Mutating an antibody Fv against an archaeal LSM domain protein

The surface covered by the binder ran from a helix across several strands to the C-terminal tail of the target, an LSM domain-containing protein from Euryarchaeota. Every structure and outcome below was computed, so statements about binding are predictions and not measurements.

Target sequence: MPAKRKYWDEFERNLGKLVEVHTFDGKVYRGFLSSYEEKHGNIYLERVKEKREIDGEERFEVVEGVGIAFRGHNVTRIIFLER

Starting Fv: VH: QVQLTESGPGLVAPSQSLSITCTVSGFSLTSYRDHWVRQPPGKGLEWLVVIGSSGSTHYNSALKSRLSISKDNSKSQVFLKMNSLQTDDTAMYYCARQFMDMYWGQGTTLTVSS VL: DIELTQSPATLSVTPGDSVSLSCRASQSVSQMLHWYQQKSHESPRLLIKYTDFRASGIPSRFSGSGSGTDFTLSINSVETEDFGMYFCQQSQQQPYTFGGGTKLEIK

Modelled complex:
Amino acid sequence: MPAKRKYWDEFERNLGKLVEVHTFDGKVYRGFLSSYEEKHGNIYLERVKEKREIDGEERFEVVEGVGIAFRGHNVTRIIFLER
Amino acid sequence: QVQLTESGPGLVAPSQSLSITCTVSGFSLTSYRDHWVRQPPGKGLEWLVVIGSSGSTHYNSALKSRLSISKDNSKSQVFLKMNSLQTDDTAMYYCARQFMDMYWGQGTTLTVSS
Amino acid sequence: DIELTQSPATLSVTPGDSVSLSCRASQSVSQMLHWYQQKSHESPRLLIKYTDFRASGIPSRFSGSGSGTDFTLSINSVETEDFGMYFCQQSQQQPYTFGGGTKLEIK
């Protein structure tokens, strides 16, 4: 398989699963991968929580709204959490 | 609304093979995983196998030598085959489709008895 | 394989009580812990996915918490339709495994 096709196969396998997205501003999000767009690398998560530090402890807190569309240029990595 | 329906032979003799079909309706997405899970009478659940939309398969290693999963996307069907049946394979067999949530069938009973 | 141990085996309660069900994993499952309800002669029903996300259509009286190896399903103000079996399940690694279950029954 071409390397680019293998890359998008992992996204396909993780549709509907919890994933973690890191952005250039240093923020970390978790949500369910609902779709992705290969042309621009855009990523759409639903039921999103953002990692925050509260009282010296890290917690994932609900982000209001139906979901987050991440522009591909703003994502530094995606972590597929489930095997 | 999503519906899954299992159909199988009901009663099978030991050493024979099982074939069960799961038929899915009300689901229009192309990216999902389909699981088979069994539950012996009065006991807990045991995961058997999963097949992805691309056809990739992952089997419970304890049963891998006896299991085969396949699908027919044009008919929205998933097939489970199990060889060399024993009396302790008697259970309710469920199919389930995973996308965001899990959608379970009603199950079909398999009894392995002489 | 990752073993999931549920406790207690049986909880006897009166409708309106609040309860907590425990699931302990033999090794870390991170957030990959899910809760199912199964009523007599029915298929499993997903309640909570990924530790604390309610599945679609699940009442808010159900909630989940925990991480790593220790997880809790909480039911605030048990209703009569809540009696039945509850199973935890991990998807951190294959084979996916289920706990032995907790029976929630009327006192």

Binder residues carry H: or L: for the heavy or light chain, target residues have no prefix, and numbering is sequential along each chain. In the starting model, CDR-H3 lay over L15, G16, F32 and S34, while CDR-L2 covered L18 and F32 and reached R47, K49 and E82.

Round 1 combined H:F99I in CDR-H3, L:F53L in CDR-L2 and L:S91G in CDR-L3, and was predicted to destabilize the complex greatly. H:F99 had rested on L15 and G16, L:F53 on L18, F32, R47 and K49, and L:S91 had hydrogen-bonded to E82. The variant could not be placed reliably. Removing two rings and a hydroxyl together may have stripped too much from the interface.

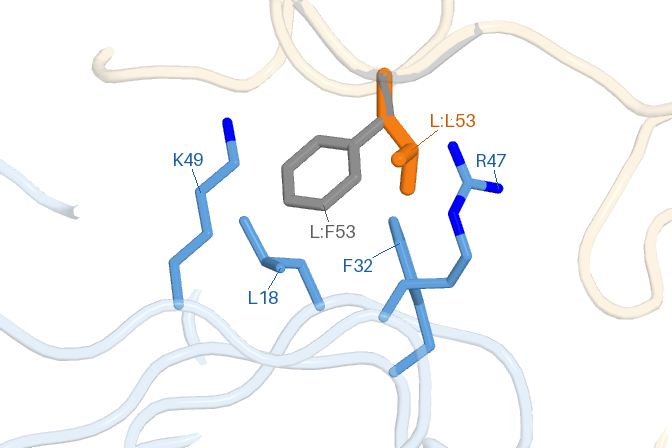
L:F53L overlaid on the earlier pose near L18, F32, R47 and K49, with the old side chain gray, the new one orange and target residues blue. Each close-up shows one of several predicted models, with close polar atoms joined by dashes; the description keeps to bonds found in a majority of the models.

Round 2 made H:Q98E and H:M100I in CDR-H3 and L:Q93S in CDR-L3, a set computed to be favorable. H:I100 kept methionine's packing on G16 and F32 and added a backbone-to-backbone hydrogen bond with G16, perhaps because a beta-branched residue steadied the loop. H:E98 sat near the like charge of E82, and L:S93 made no lasting contact. Elsewhere, salt bridges formed from H:R33 to E82 and from H:D101 to R47, while L:Y96 lost its hydrogen bond to R83. The credit could not be divided, and all three mutations entered the current lead.

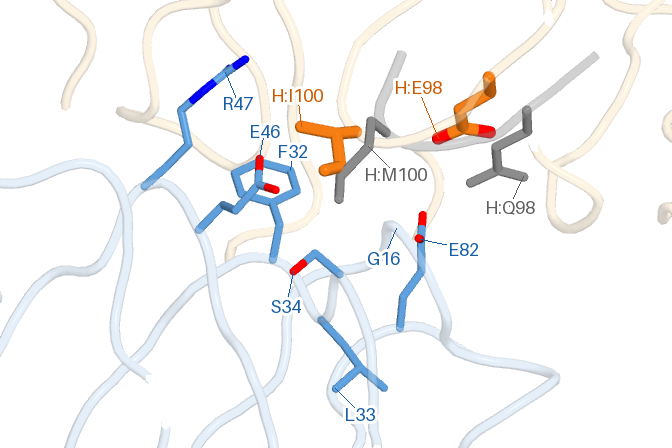
H:M100I and H:Q98E with G16, F32, S34, R47 and E82.

In round 3, H:D101W in CDR-H3, L:Y50V in CDR-L2 and L:S91A were together predicted to be neutral. Tryptophan exchanged the R47 salt bridge for packing on F32 and R47. Valine kept only L18 among the tyrosine's many partners, and both light-chain mutations removed hydrogen bonds to E82. The new packing may have offset those losses. The current lead was kept.

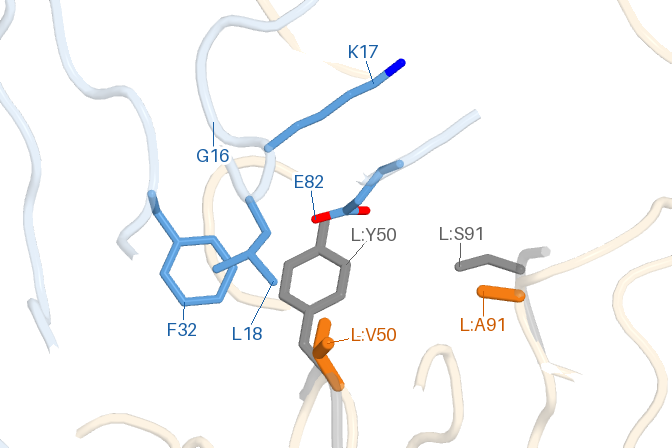
L:Y50V and L:S91A with K17, L18, F32 and E82.

Round 4 altered CDR-L2 with L:Y50R, L:F53V and L:R54D, which the calculation strongly disfavored. Both rings had covered L18 and F32, and the L:R54 backbone had hydrogen-bonded to R47. No trustworthy pose emerged, but a charged arginine and a small valine were plausibly poor cover for that hydrophobic patch.

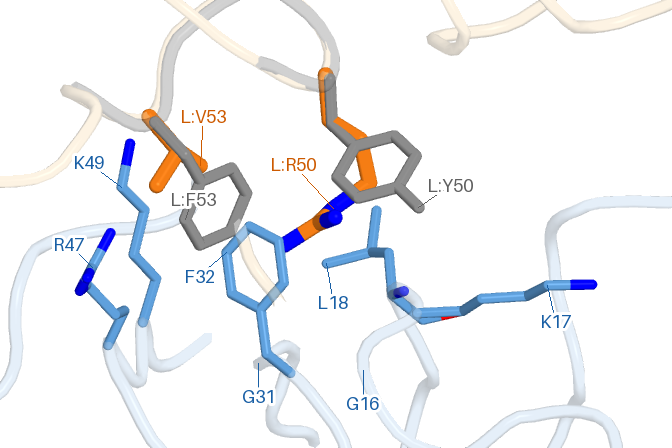
L:Y50R and L:F53V superimposed on the earlier pose, near L18, F32, R47 and K49.

Round 5 tested L:R54L alone, and it was predicted to stabilize the complex. Leucine only grazed R47, without the earlier backbone hydrogen bond, so the local contacts did not explain the gain. Removing a positive charge near R47 and K49 may have eased repulsion. Farther away, H:R33 traded its E82 salt bridge for a hydrogen bond to the L15 backbone, and H:F99 reached S34. The mutation joined the current lead.

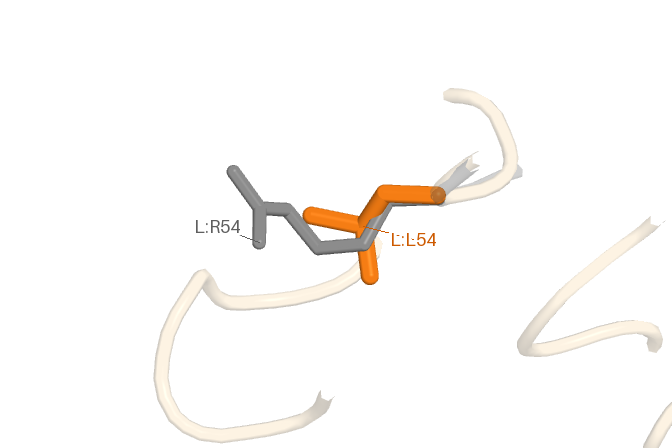
L:R54L, with no target residue near enough to be drawn.

Round 6, H:F99Y, was computed to be unfavorable. The ring still lay on L15 and G16, and a hydrogen bond to the S34 backbone replaced packing on that residue. H:R33 switched from L15 back to E82. The new bond possibly failed to repay the cost of taking the hydroxyl out of water.

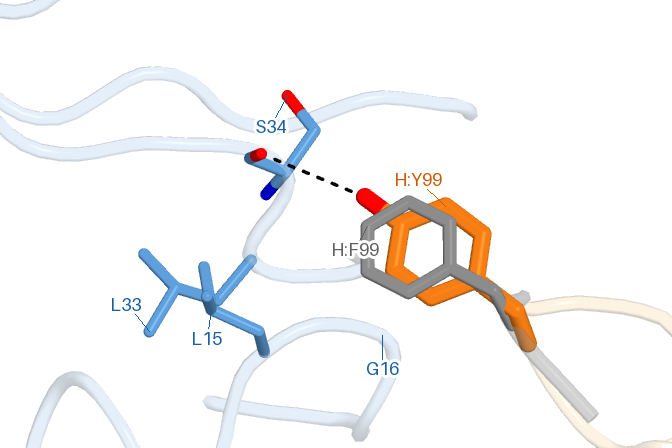
H:F99Y with L15, G16, L33 and S34.

Round 7 brought H:I100Y together with L:D52W and L:F53D in CDR-L2, and was predicted to be highly deleterious. In the current lead, H:I100 fitted against G16, F32 and E46, L:D52 formed a salt bridge with K49, and L:F53 covered L18 and F32. The variant's position was too uncertain to read contacts from. Crowding, the missing ion pair and a carboxylate facing hydrophobic residues were all possible causes.

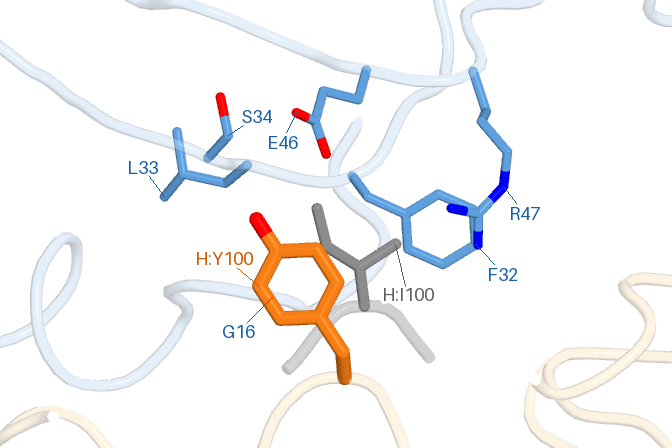
H:I100Y with G16, F32, S34, E46 and R47.

In round 8, H:F99V was heavily disfavored by the calculation. Where phenylalanine had spanned L15, G16 and S34, valine scarcely reached G16. The hydrogen bonds from H:R33 and L:Y50 to the target backbone also disappeared. Taken with the tyrosine result, this suggested a site suited to a large, wholly nonpolar side chain.

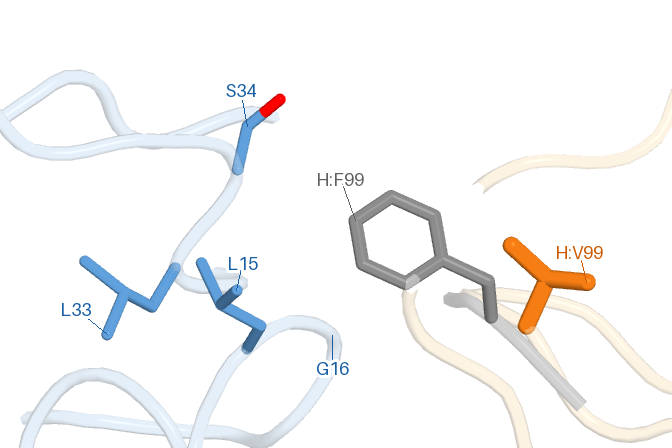
H:F99V beside L15, G16, L33 and S34.

Round 9 made H:I100L, which was predicted to destabilize the complex severely. Leucine touched the same G16, F32 and E46, and the only loss was the bond from H:R33 to L15, so the contacts hardly accounted for so large an effect. Moving the branch point one carbon outward may have spoiled the fit or changed the loop's preferred shape.

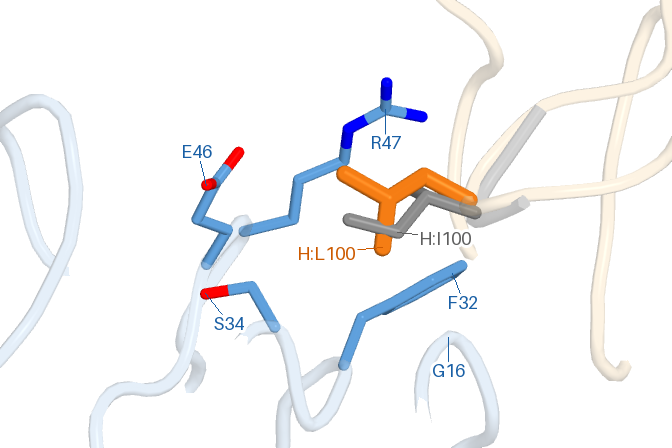
H:I100L with G16, F32, S34, E46 and R47.

For round 10, H:F99L and H:I100N were joined by L:Q31E in CDR-L1, and the result was computed to be very unfavorable. The two heavy-chain residues had packed around G16, whereas L:Q31 had only brushed R30 and L81. With no dependable model of the complex, a loss of nonpolar packing by CDR-H3 remained a likely but untested explanation.

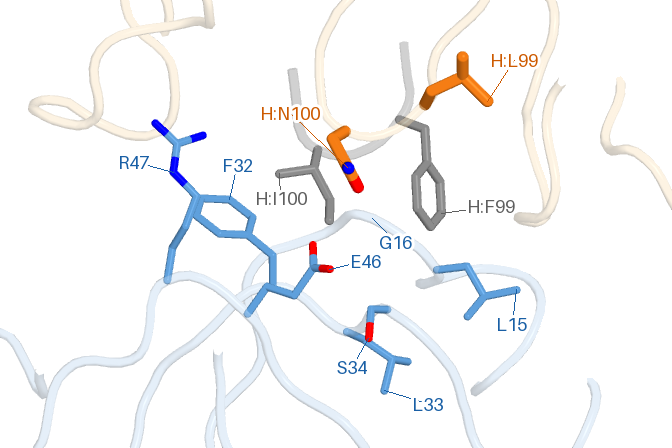
H:I100N and H:F99L with L15, G16, F32, S34 and E46.

Round 11 introduced L:M32Y in CDR-L1 and was predicted to be deleterious. Methionine had lain against L81 and E82. Tyrosine left L81, packed on K17, F32 and E82, and hydrogen-bonded to E82 and the L18 backbone. Meanwhile H:R33, H:F99 and H:I100 lost their packing on K17, S34 and E46, respectively. The local gains apparently came at the heavy chain's expense.

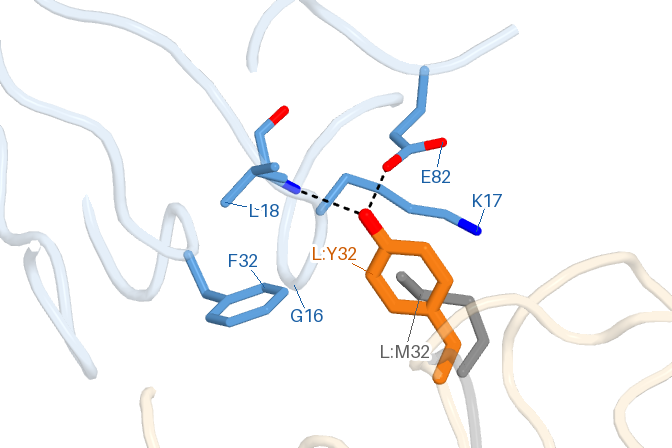
L:M32Y near K17, L18, F32 and E82, with the old binder overlaid on the new pose.

Round 12 changed CDR-L1 through L:V29I, L:Q31I and L:M32L, and the calculation favored it. L:I29, like the valine before it, had no persistent target contact. L:I31 lightly touched L18 as well as R30 and L81, and L:L32 preserved the packing on L81 and E82. The contacts changed too little to identify a cause, although a more hydrophobic edge may have suited L18 and L81. This variant became the current lead.

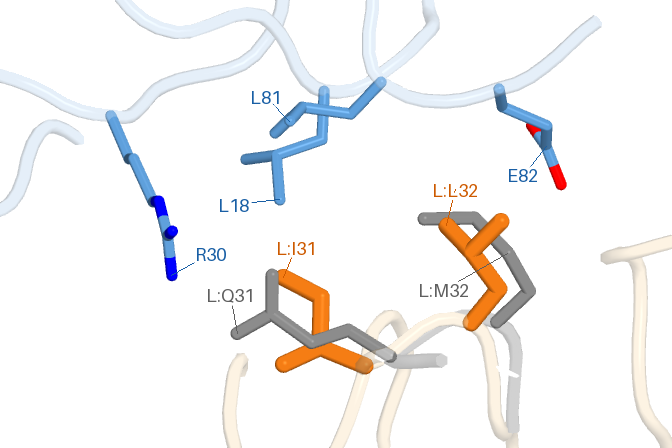
L:M32L and L:Q31I with L18, R30, L81 and E82.

Round 13 combined L:L32N with L:Q94F and L:Y96P in CDR-L3, for an effect predicted to be neutral. Asparagine stayed against E82 and replaced packing on L81 with a hydrogen bond to its backbone, possibly an even exchange. L:F94 did not engage the target, and proline gave up only a glancing contact with R83. None was carried forward.

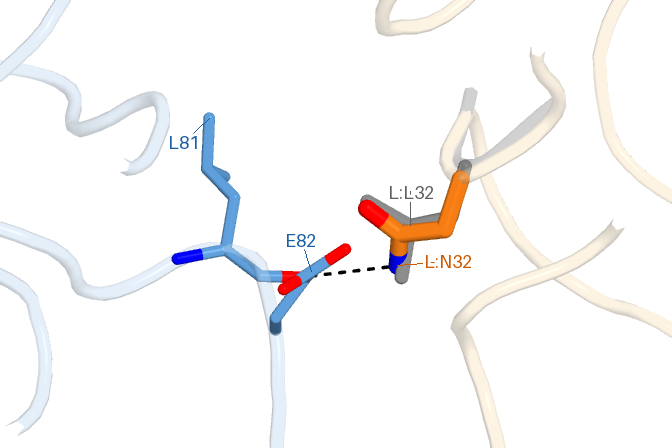
L:L32N with L81 and E82.

In round 14, L:L32Y on its own was computed to be strongly unfavorable. This time tyrosine packed on L81 and R83 and hydrogen-bonded to the L81 backbone, leaving E82. L:Q92 gained contact with R83 and H:R33 paired with E82, but the bond from L:S91 to E82 was lost, as was heavy-chain packing on K17 and S34. As in round 11, making room for tyrosine seemed to disturb the rest of the interface.

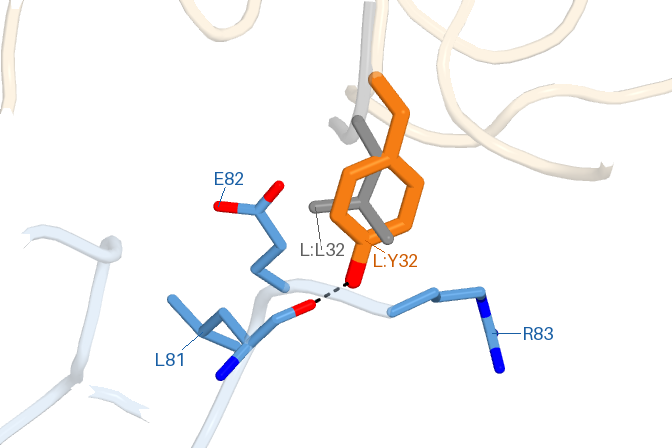
L:L32Y with L81, E82 and R83.

Round 15 made H:R33L in CDR-H1 along with L:L32F and L:Y96G, and was disfavored by the calculation. Leucine removed a like charge near K17, but also arginine's hydrogen bond to the L15 backbone and most of its contact with K17. L:F32 still packed on L81 and E82, and glycine no longer reached R83. Losing the arginine contacts was a plausible cause, though it was not tested alone.

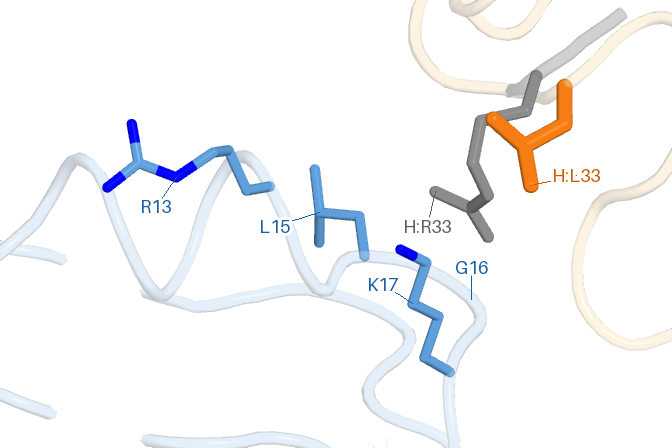
H:R33L with R13, L15, G16 and K17.

The best design overall was that of round 12, predicted to form a much more favorable complex than the start, with a confidently modelled interface. It carried H:Q98E, H:M100I, L:V29I, L:Q31I, L:M32L, L:R54L and L:Q93S.

Final Fv: VH: QVQLTESGPGLVAPSQSLSITCTVSGFSLTSYRDHWVRQPPGKGLEWLVVIGSSGSTHYNSALKSRLSISKDNSKSQVFLKMNSLQTDDTAMYYCAREFIDMYWGQGTTLTVSS VL: DIELTQSPATLSVTPGDSVSLSCRASQSISILLHWYQQKSHESPRLLIKYTDFLASGIPSRFSGSGSGTDFTLSINSVETEDFGMYFCQQSQSQPYTFGGGTKLEIK

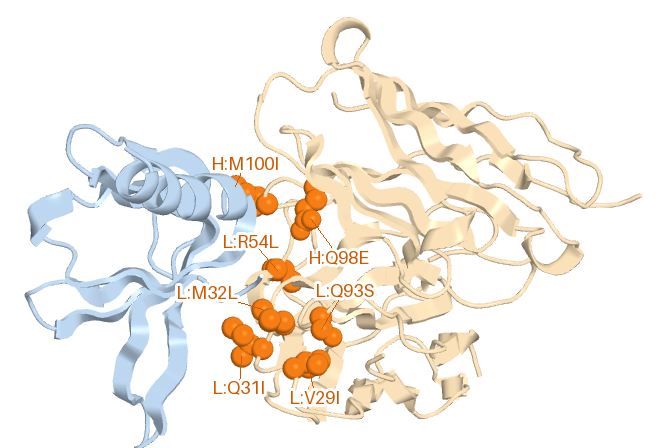
The whole final complex, with the target pale blue, the binder pale orange and side chains that differ from the start as orange spheres.

Against this target, the predictions favor closely fitted nonpolar cover for L15, G16, L18 and F32. The clearest preferences were phenylalanine at H:99, over tyrosine or valine, and isoleucine at H:100, over even leucine. L:Y50 and L:F53 completed that cover, although the first was replaced without net cost in one combination and the second was changed only alongside other residues. Leucine at L:32 suited L81 and E82, with asparagine tolerated in combination, and leucine was preferred to arginine at L:54, near the basic R47.

Around this core, the favored design kept salt bridges from H:D101 to R47 and L:D52 to K49, and hydrogen bonds from H:S31 to E12, H:R33 to the L15 backbone, and L:Y50 and L:S91 to E82. The calculations argue against shrinking or reshaping the CDR-H3 pair, removing several aromatic contacts at once, and placing tyrosine at L:32, where added local contacts came with lost packing elsewhere.